The target is an excisionase-family DNA binding domain protein from Sulfobacillus.

Target sequence: MDSYPVLLTAQEAADILRVSRWRVYDLISQNVIPVIRFGRQVRIPRDKLWDLIQAPSPANPVRSRDGG

Starting nanobody, numbered sequentially along the chain: EVQLVESGGGLVQPGGSLRLSCAASGSTISSYDVAWYRQAPGKGRELVAGIDTDGSIYYADSVKGRFTISRDNAKNTLYLQMNSLRPEDTAVYYCAFIDSNSRGGFLTWYWGQGTLVTVSS

This is the structural model for those sequences.
Amino acid sequence: MDSYPVLLTAQEAADILRVSRWRVYDLISQNVIPVIRFGRQVRIPRDKLWDLIQAPSPANPVRSRDGG
Amino acid sequence: EVQLVESGGGLVQPGGSLRLSCAASGSTISSYDVAWYRQAPGKGRELVAGIDTDGSIYYADSVKGRFTISRDNAKNTLYLQMNSLRPEDTAVYYCAFIDSNSRGGFLTWYWGQGTLVTVSS
Repeated sequence: MDSYPVLLTAQEAADILRVSRWRVYDLISQNVIPVIRFGRQVRIPRDKLWDLIQAPSPANPVRSRDGG
Repeated sequence: EVQLVESGGGLVQPGGSLRLSCAASGSTISSYDVAWYRQAPGKGRELVAGIDTDGSIYYADSVKGRFTISRDNAKNTLYLQMNSLRPEDTAVYYCAFIDSNSRGGFLTWYWGQGTLVTVSS
């Protein structure tokens, strides 16, 4: 992980996540991947992406009401 | 500076068709990954379809077989042909140009203002 730059390109993020660049774009727009925004520029923090990979899967967003 | 202007939105009945256009100025469309996104009320922007710089095409599963993305490099224009429209396709549709090779940054994202598509009886 430390071999990647601190801020990733979209292709580097796609390689780490093992998905397409289109999937990365979709994940950014759905606010799944945390990004840093400077006007029109979007940068992908390596360390935040790494935290996403290491965390327990968030694949099941809360769909039920407050019963949990 | 890239400027994107969407047009072609409107009210259409279920099963109908609509064509969206995105006229670009300030740069050449072929230099970007180009895409249509949509945003329904209370939802995030979702990727609908895209064409990368190599010409490879992506569609979200929800629109495959019904929507066709295309571009006309001579007119510097991106299109979305929407057929067999459903009420769940109701959203503001946004054109996006994405430069993954921007100087000094890794991703530059240009958006149009959006065009509203309403699919309703």

Every structure and binding outcome here comes from prediction, and none from experiment.

## Design 1: S100->D/G104->L/F106->Y

All three mutations lie in the binder's CDR3. S100 grazes target R21 and Y25, G104 has no stable contact, and F106 brushes target L7 and V42. The design ranks better and becomes the parent sequence. Y106 packs against target strand residues Q41 and R43, while D100 makes only faint contacts and L104 no lasting ones. The strand packing may help, but no mutation is isolated.

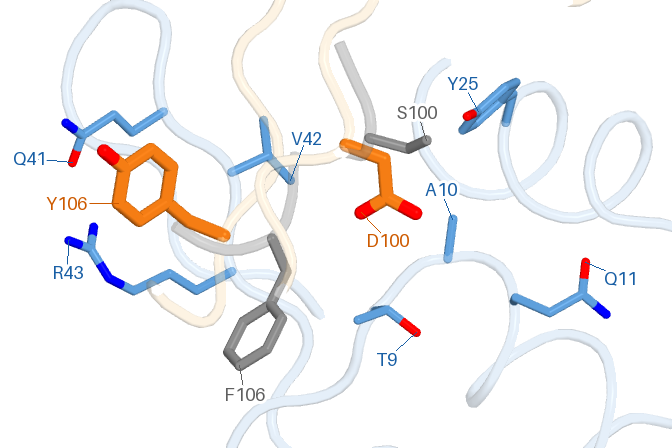
F106->Y and S100->D near target T9, A10, Q11, Y25 and Q41 to R43, with old side chains gray, new ones orange and target residues blue. These views use one predicted model apiece and draw its polar contacts as dashes; the text goes by what most predictions agree on, which may be fewer bonds.

## Design 2: G105->D

G105 in CDR3 lightly touches target L7 and R43. Predicted binding is essentially unchanged, and the parent sequence stays. D105 is just as peripheral. Binder D100 gains a salt bridge to target R21 while binder S102 loses its packing on target T9, changes that may offset each other.

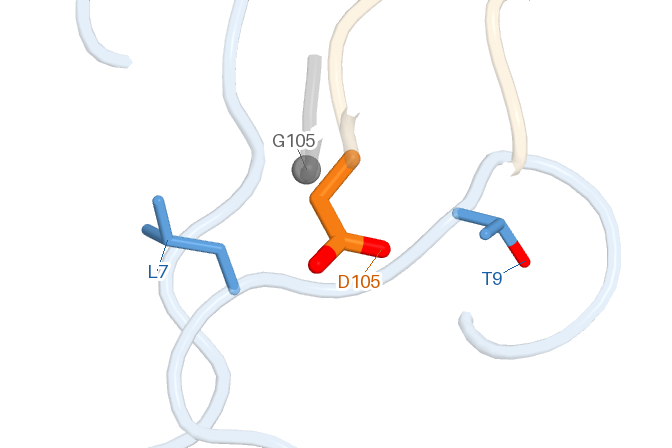
G105->D with target L7 and T9.

## Design 3: W109->F

W109 in CDR3 rests on target Y25, I28 and V42, and its backbone hydrogen-bonds to that of target R40. The mutation brings a large predicted gain and is carried forward. F109 keeps these contacts except for Y25. The smaller ring may fit the hydrophobic patch between helix and strand more comfortably.

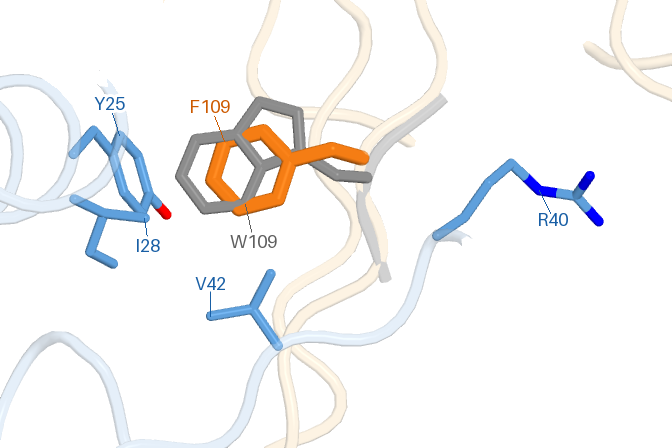
W109->F with target Y25, I28, R40 and V42.

## Design 4: D52->I/Y106->H

D52 in CDR2 forms a salt bridge with target R21 and packs on W22, while binder Y106 lies against target Q41 and R43. This pair ranks far worse. H106 retains the strand contacts, but I52 keeps only W22, and binder D33 loses its W22 packing. The missing charge pair is a likely contributor.

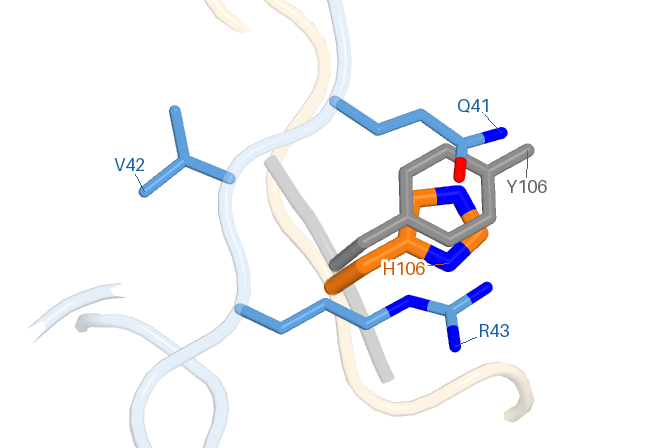
Y106->H with target Q41, V42 and R43.

## Design 5: D33->N/I98->A/Y110->K

D33 in CDR1 pairs with target R21, packs on W22 and Y25, and hydrogen-bonds to Y25. In CDR3, I98 contacts target Y25 and Y110 contacts target R40. The combination is predicted to impair binding severely. The complex cannot be modelled reliably, so the new contacts are unknown. Removing an acid, trimming a hydrophobic group and placing lysine near arginine could each contribute.

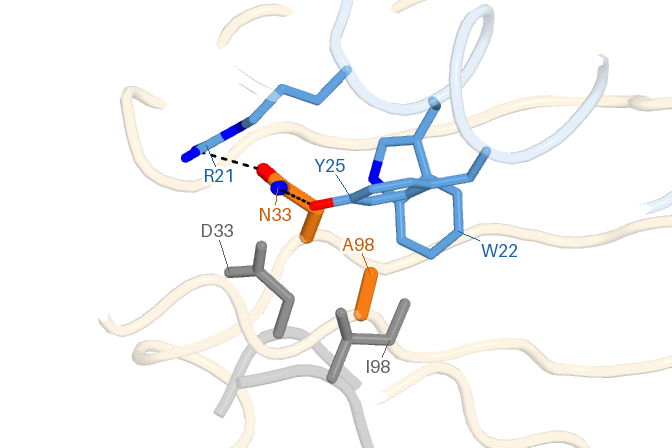
D33->N and I98->A with target R21, W22 and Y25.

## Design 6: G50->I/D100->L/F109->Q

G50 in CDR2 grazes target W22, binder D100 loosely borders target T9 to Q11, R21 and Y25, and binder F109 covers target I28 and V42. A large predicted loss follows. I50 reaches W22 and Y25, and L100 packs on R21, but binder D33, A35 and D52 all lose their W22 packing. Q109 gives up I28. Crowding at W22 and a polar group in the hydrophobic patch are plausible causes.

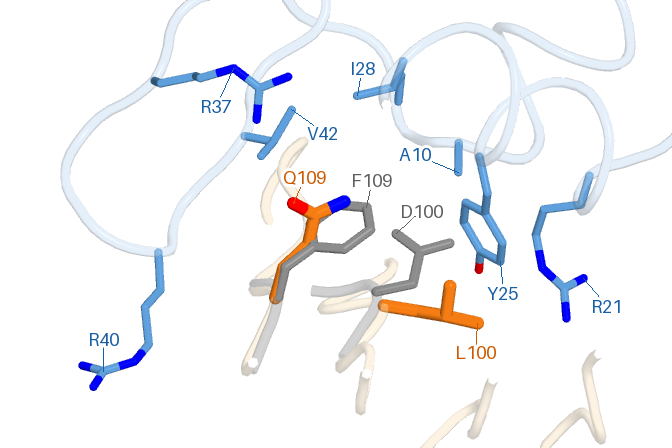
F109->Q and D100->L with target A10, R21, Y25, I28, R37, R40 and V42.

## Design 7: D33->E/D52->Y

Both binder aspartates pair with target R21 and pack on W22, and D33 also engages Y25. Replacing them is predicted to be highly damaging. E33 keeps the salt bridge and the Y25 hydrogen bond but loses its Y25 packing. Y52 packs on R21 and W22 and hydrogen-bonds to W22, which apparently cannot make up for the lost charge or the added bulk.

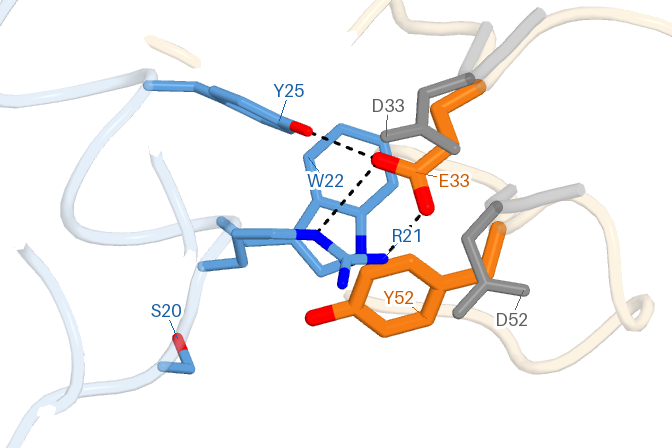
D33->E and D52->Y with target S20, R21, W22 and Y25.

## Design 8: D52->M/I98->F

Binder D52 contacts target R21 and W22, and binder I98 sits against target Y25. The design ranks far below the parent sequence. M52 packs on R21 without a salt bridge, and F98 extends to W22. Despite added contacts from binder D100 and L107, framework residues Y37, R45 and L47 lose contacts with target S29 and D26. The larger side chains may displace the helix.

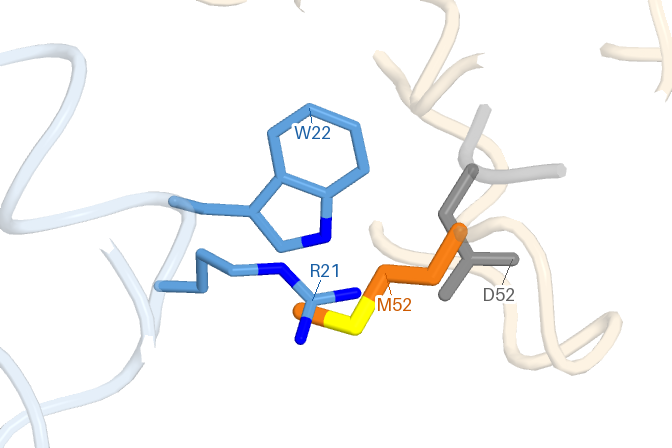
D52->M with target R21 and W22.

## Design 9: D33->A/F109->A

Binder D33 engages target R21, W22 and Y25, and binder F109 packs on target I28 and V42. Truncating both is predicted to diminish binding. A33 only skims W22, and A109 retains just the backbone hydrogen bond to target R40. Lost side-chain interactions at either site could account for the decline.

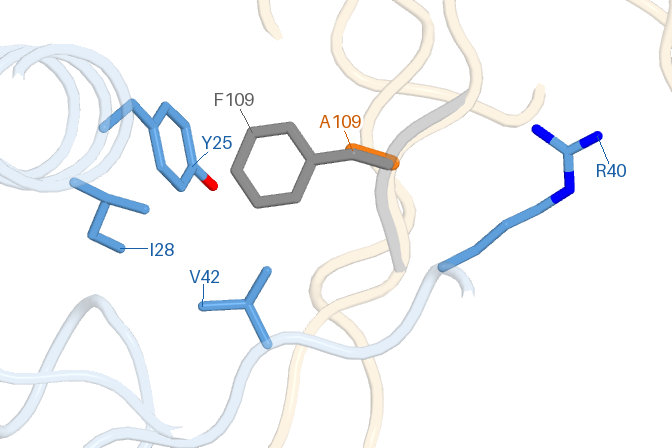
F109->A with target Y25, I28, R40 and V42.

## Design 10: G50->R

Binder G50 makes only glancing contact with target W22. This single mutation causes a large predicted loss. R50 packs on W22, but binder Y37 and R45 let go of target S29, and binder L47 loses its hydrogen bond to target D26. Glycine probably leaves room that the helix needs to settle against the framework.

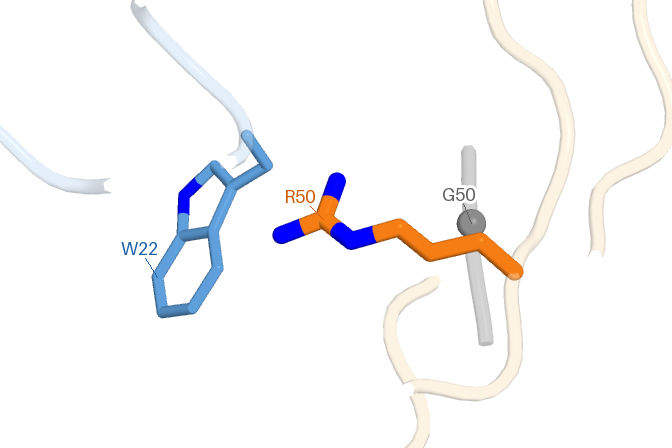
G50->R with target W22.

## Design 11: A35->P/Y58->V/G105->S

A35 in CDR1 and Y58 in CDR2 both pack on target W22, while binder G105 brushes target L7, L8 and R43. The result ranks worse. P35 and V58 still touch W22, and S105 packs on L7 and hydrogen-bonds to its backbone. These contacts do not explain the loss, though proline could strain the binder's backbone.

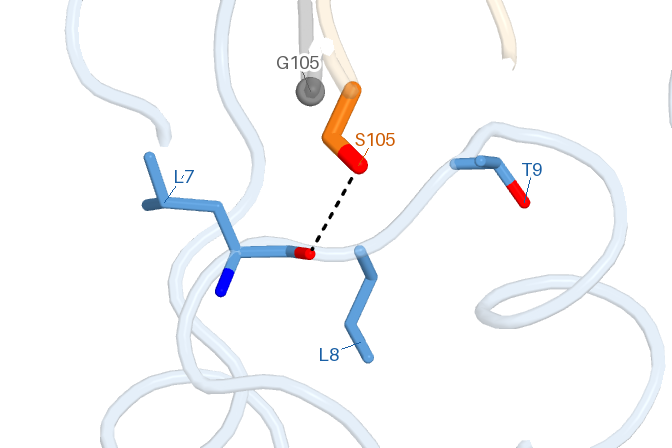
G105->S with target L7, L8 and T9.

## Design 12: G50->S/Y106->F

Binder G50 borders target W22, and binder Y106 packs on target Q41 and R43. Together, the mutations are predicted to impair binding sharply. S50 packs on W22 and F106 keeps both strand contacts, so no cause is evident. Even serine may be too large at position 50, but the missing tyrosine hydroxyl could also matter.

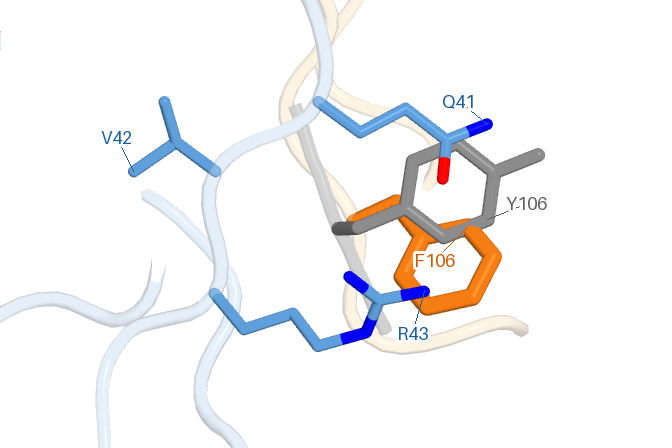
Y106->F with target Q41, V42 and R43.

## Design 13: D100->L/F109->D/Y110->N

In CDR3, D100 loosely contacts target T9 to Q11, R21 and Y25, F109 covers target I28 and V42, and Y110 lies on target R40. The design ranks far worse, and the binder shifts position. L100 packs on R21, but D109 has no stable contact and N110 scarcely reaches R40. Binder Y106 and L107 also lose some of their original packing. Exchanging aromatic rings for small polar groups probably unseats the loop.

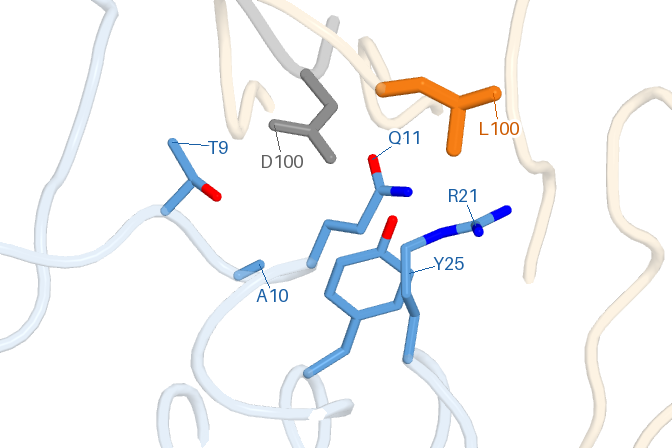
D100->L with target T9, A10, Q11, R21 and Y25.

## Design 14: I51->Y/T108->Q/F109->W

I51 in CDR2 grazes target W22, binder T108 packs on target R40, and binder F109 contacts target I28, V42 and the R40 backbone. The predicted loss is large. Y51 and Q108 keep similar contacts. W109 regains Y25 but lacks the backbone hydrogen bond, and binder Y110 leaves R40. This agrees with the preference for phenylalanine in design 3, although the other mutations may contribute.

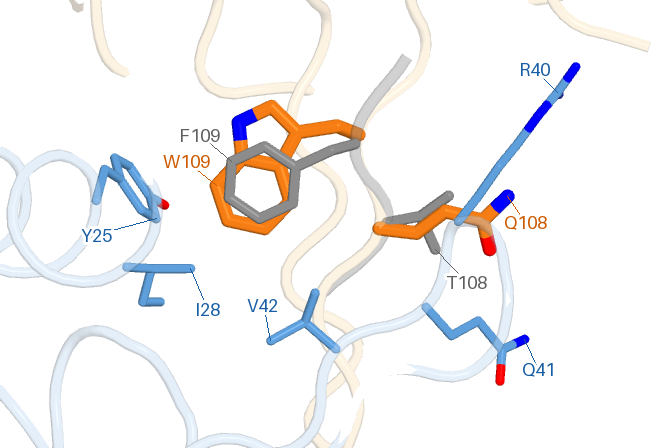
F109->W and T108->Q with target Y25, I28, R40, Q41 and V42.

## Design 15: S102->I/L107->S

In CDR3, S102 skims target T9, while L107 packs on target A10 and Y25 and pairs with the V42 backbone. The mutations are predicted to diminish binding greatly. I102 reaches target E12, and S107 keeps the backbone pairing but trades its packing for a hydrogen bond to A10. Binder D52 loses its salt bridge, and binder F109 exchanges target I28 for Y25. Leucine's bulk may hold the loop in place.

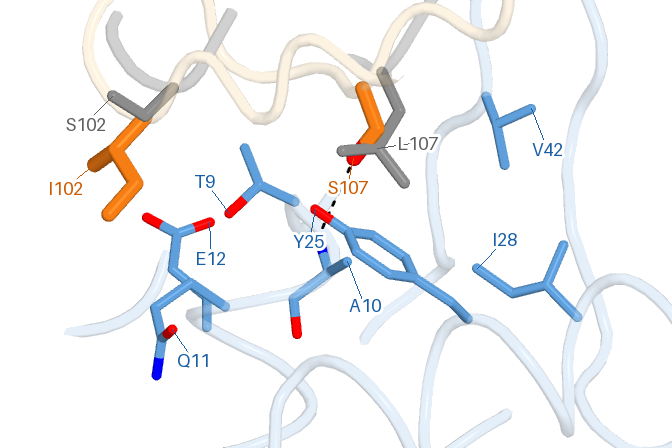
L107->S and S102->I with target T9 to E12, Y25, I28 and V42.

## Design 16: D52->T/Y110->L

Binder D52 contacts target R21 and W22, and binder Y110 rests on target R40. This combination ranks far worse. T52 and L110 preserve the W22 and R40 packing, but the salt bridge disappears, as with every other replacement of D52. That shared loss suggests the charge matters, although D52 is never mutated alone.

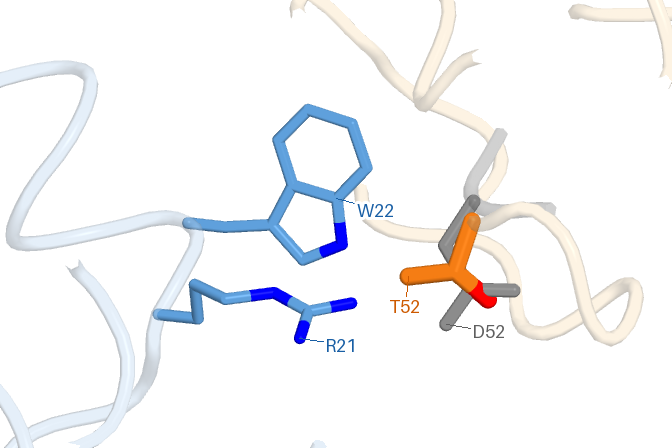
D52->T with target R21 and W22.

## Design 17: S56->N/G105->D

S56 in CDR2 has no stable target contact, and binder G105 lightly touches target L7, L8 and R43. The pair is predicted to improve binding and is kept. N56 stays off the interface, D105 packs on L7, and binder L104 now reaches target T9, while binder D52 loses its W22 packing. Closer contact with this target loop may help. However, G105->D alone was neutral in design 2, so the gain may depend on N56 or F109.

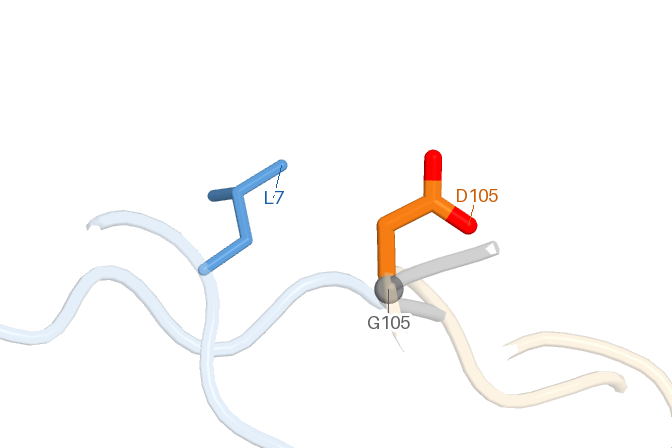
G105->D with target L7.

## What the predictions favor

Design 17 is the best overall, ranking far better than the start with a confidently modelled interface. It carries S56->N/S100->D/G104->L/G105->D/F106->Y/W109->F.

Final sequence: EVQLVESGGGLVQPGGSLRLSCAASGSTISSYDVAWYRQAPGKGRELVAGIDTDGNIYYADSVKGRFTISRDNAKNTLYLQMNSLRPEDTAVYYCAFIDDNSRLDYLTFYWGQGTLVTVSS

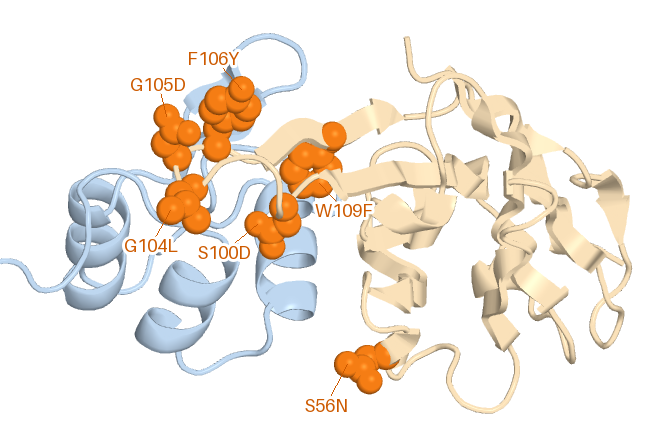
The final complex, with the target pale blue, the binder pale orange and side chains that differ from the start as orange spheres.

On the target helix, the predictions favor short acidic side chains around R21, supplied by binder D33, D52 and D100. Target W22 and Y25 take packing from binder A35, L47, Y58 and I98, with glycine at binder position 50 apparently leaving room for the framework to reach target D26 and S29.

Along the target strand, the favored CDR3 makes backbone hydrogen bonds to R40 and V42. Binder L107 covers target A10 and Y25, and binder Y106 and Y110 lie against target Q41, R43 and R40. The clearest single preference is phenylalanine over tryptophan at binder position 109, against target I28 and V42.

The predictions disfavor a side chain at binder position 50, loss of the acids at 33 or 52, and small or polar residues at 107 or 109, though most of this evidence comes from combined mutations. Added contacts appear to be of little value when they cost the R21 salt bridges or the framework's hold on the helix.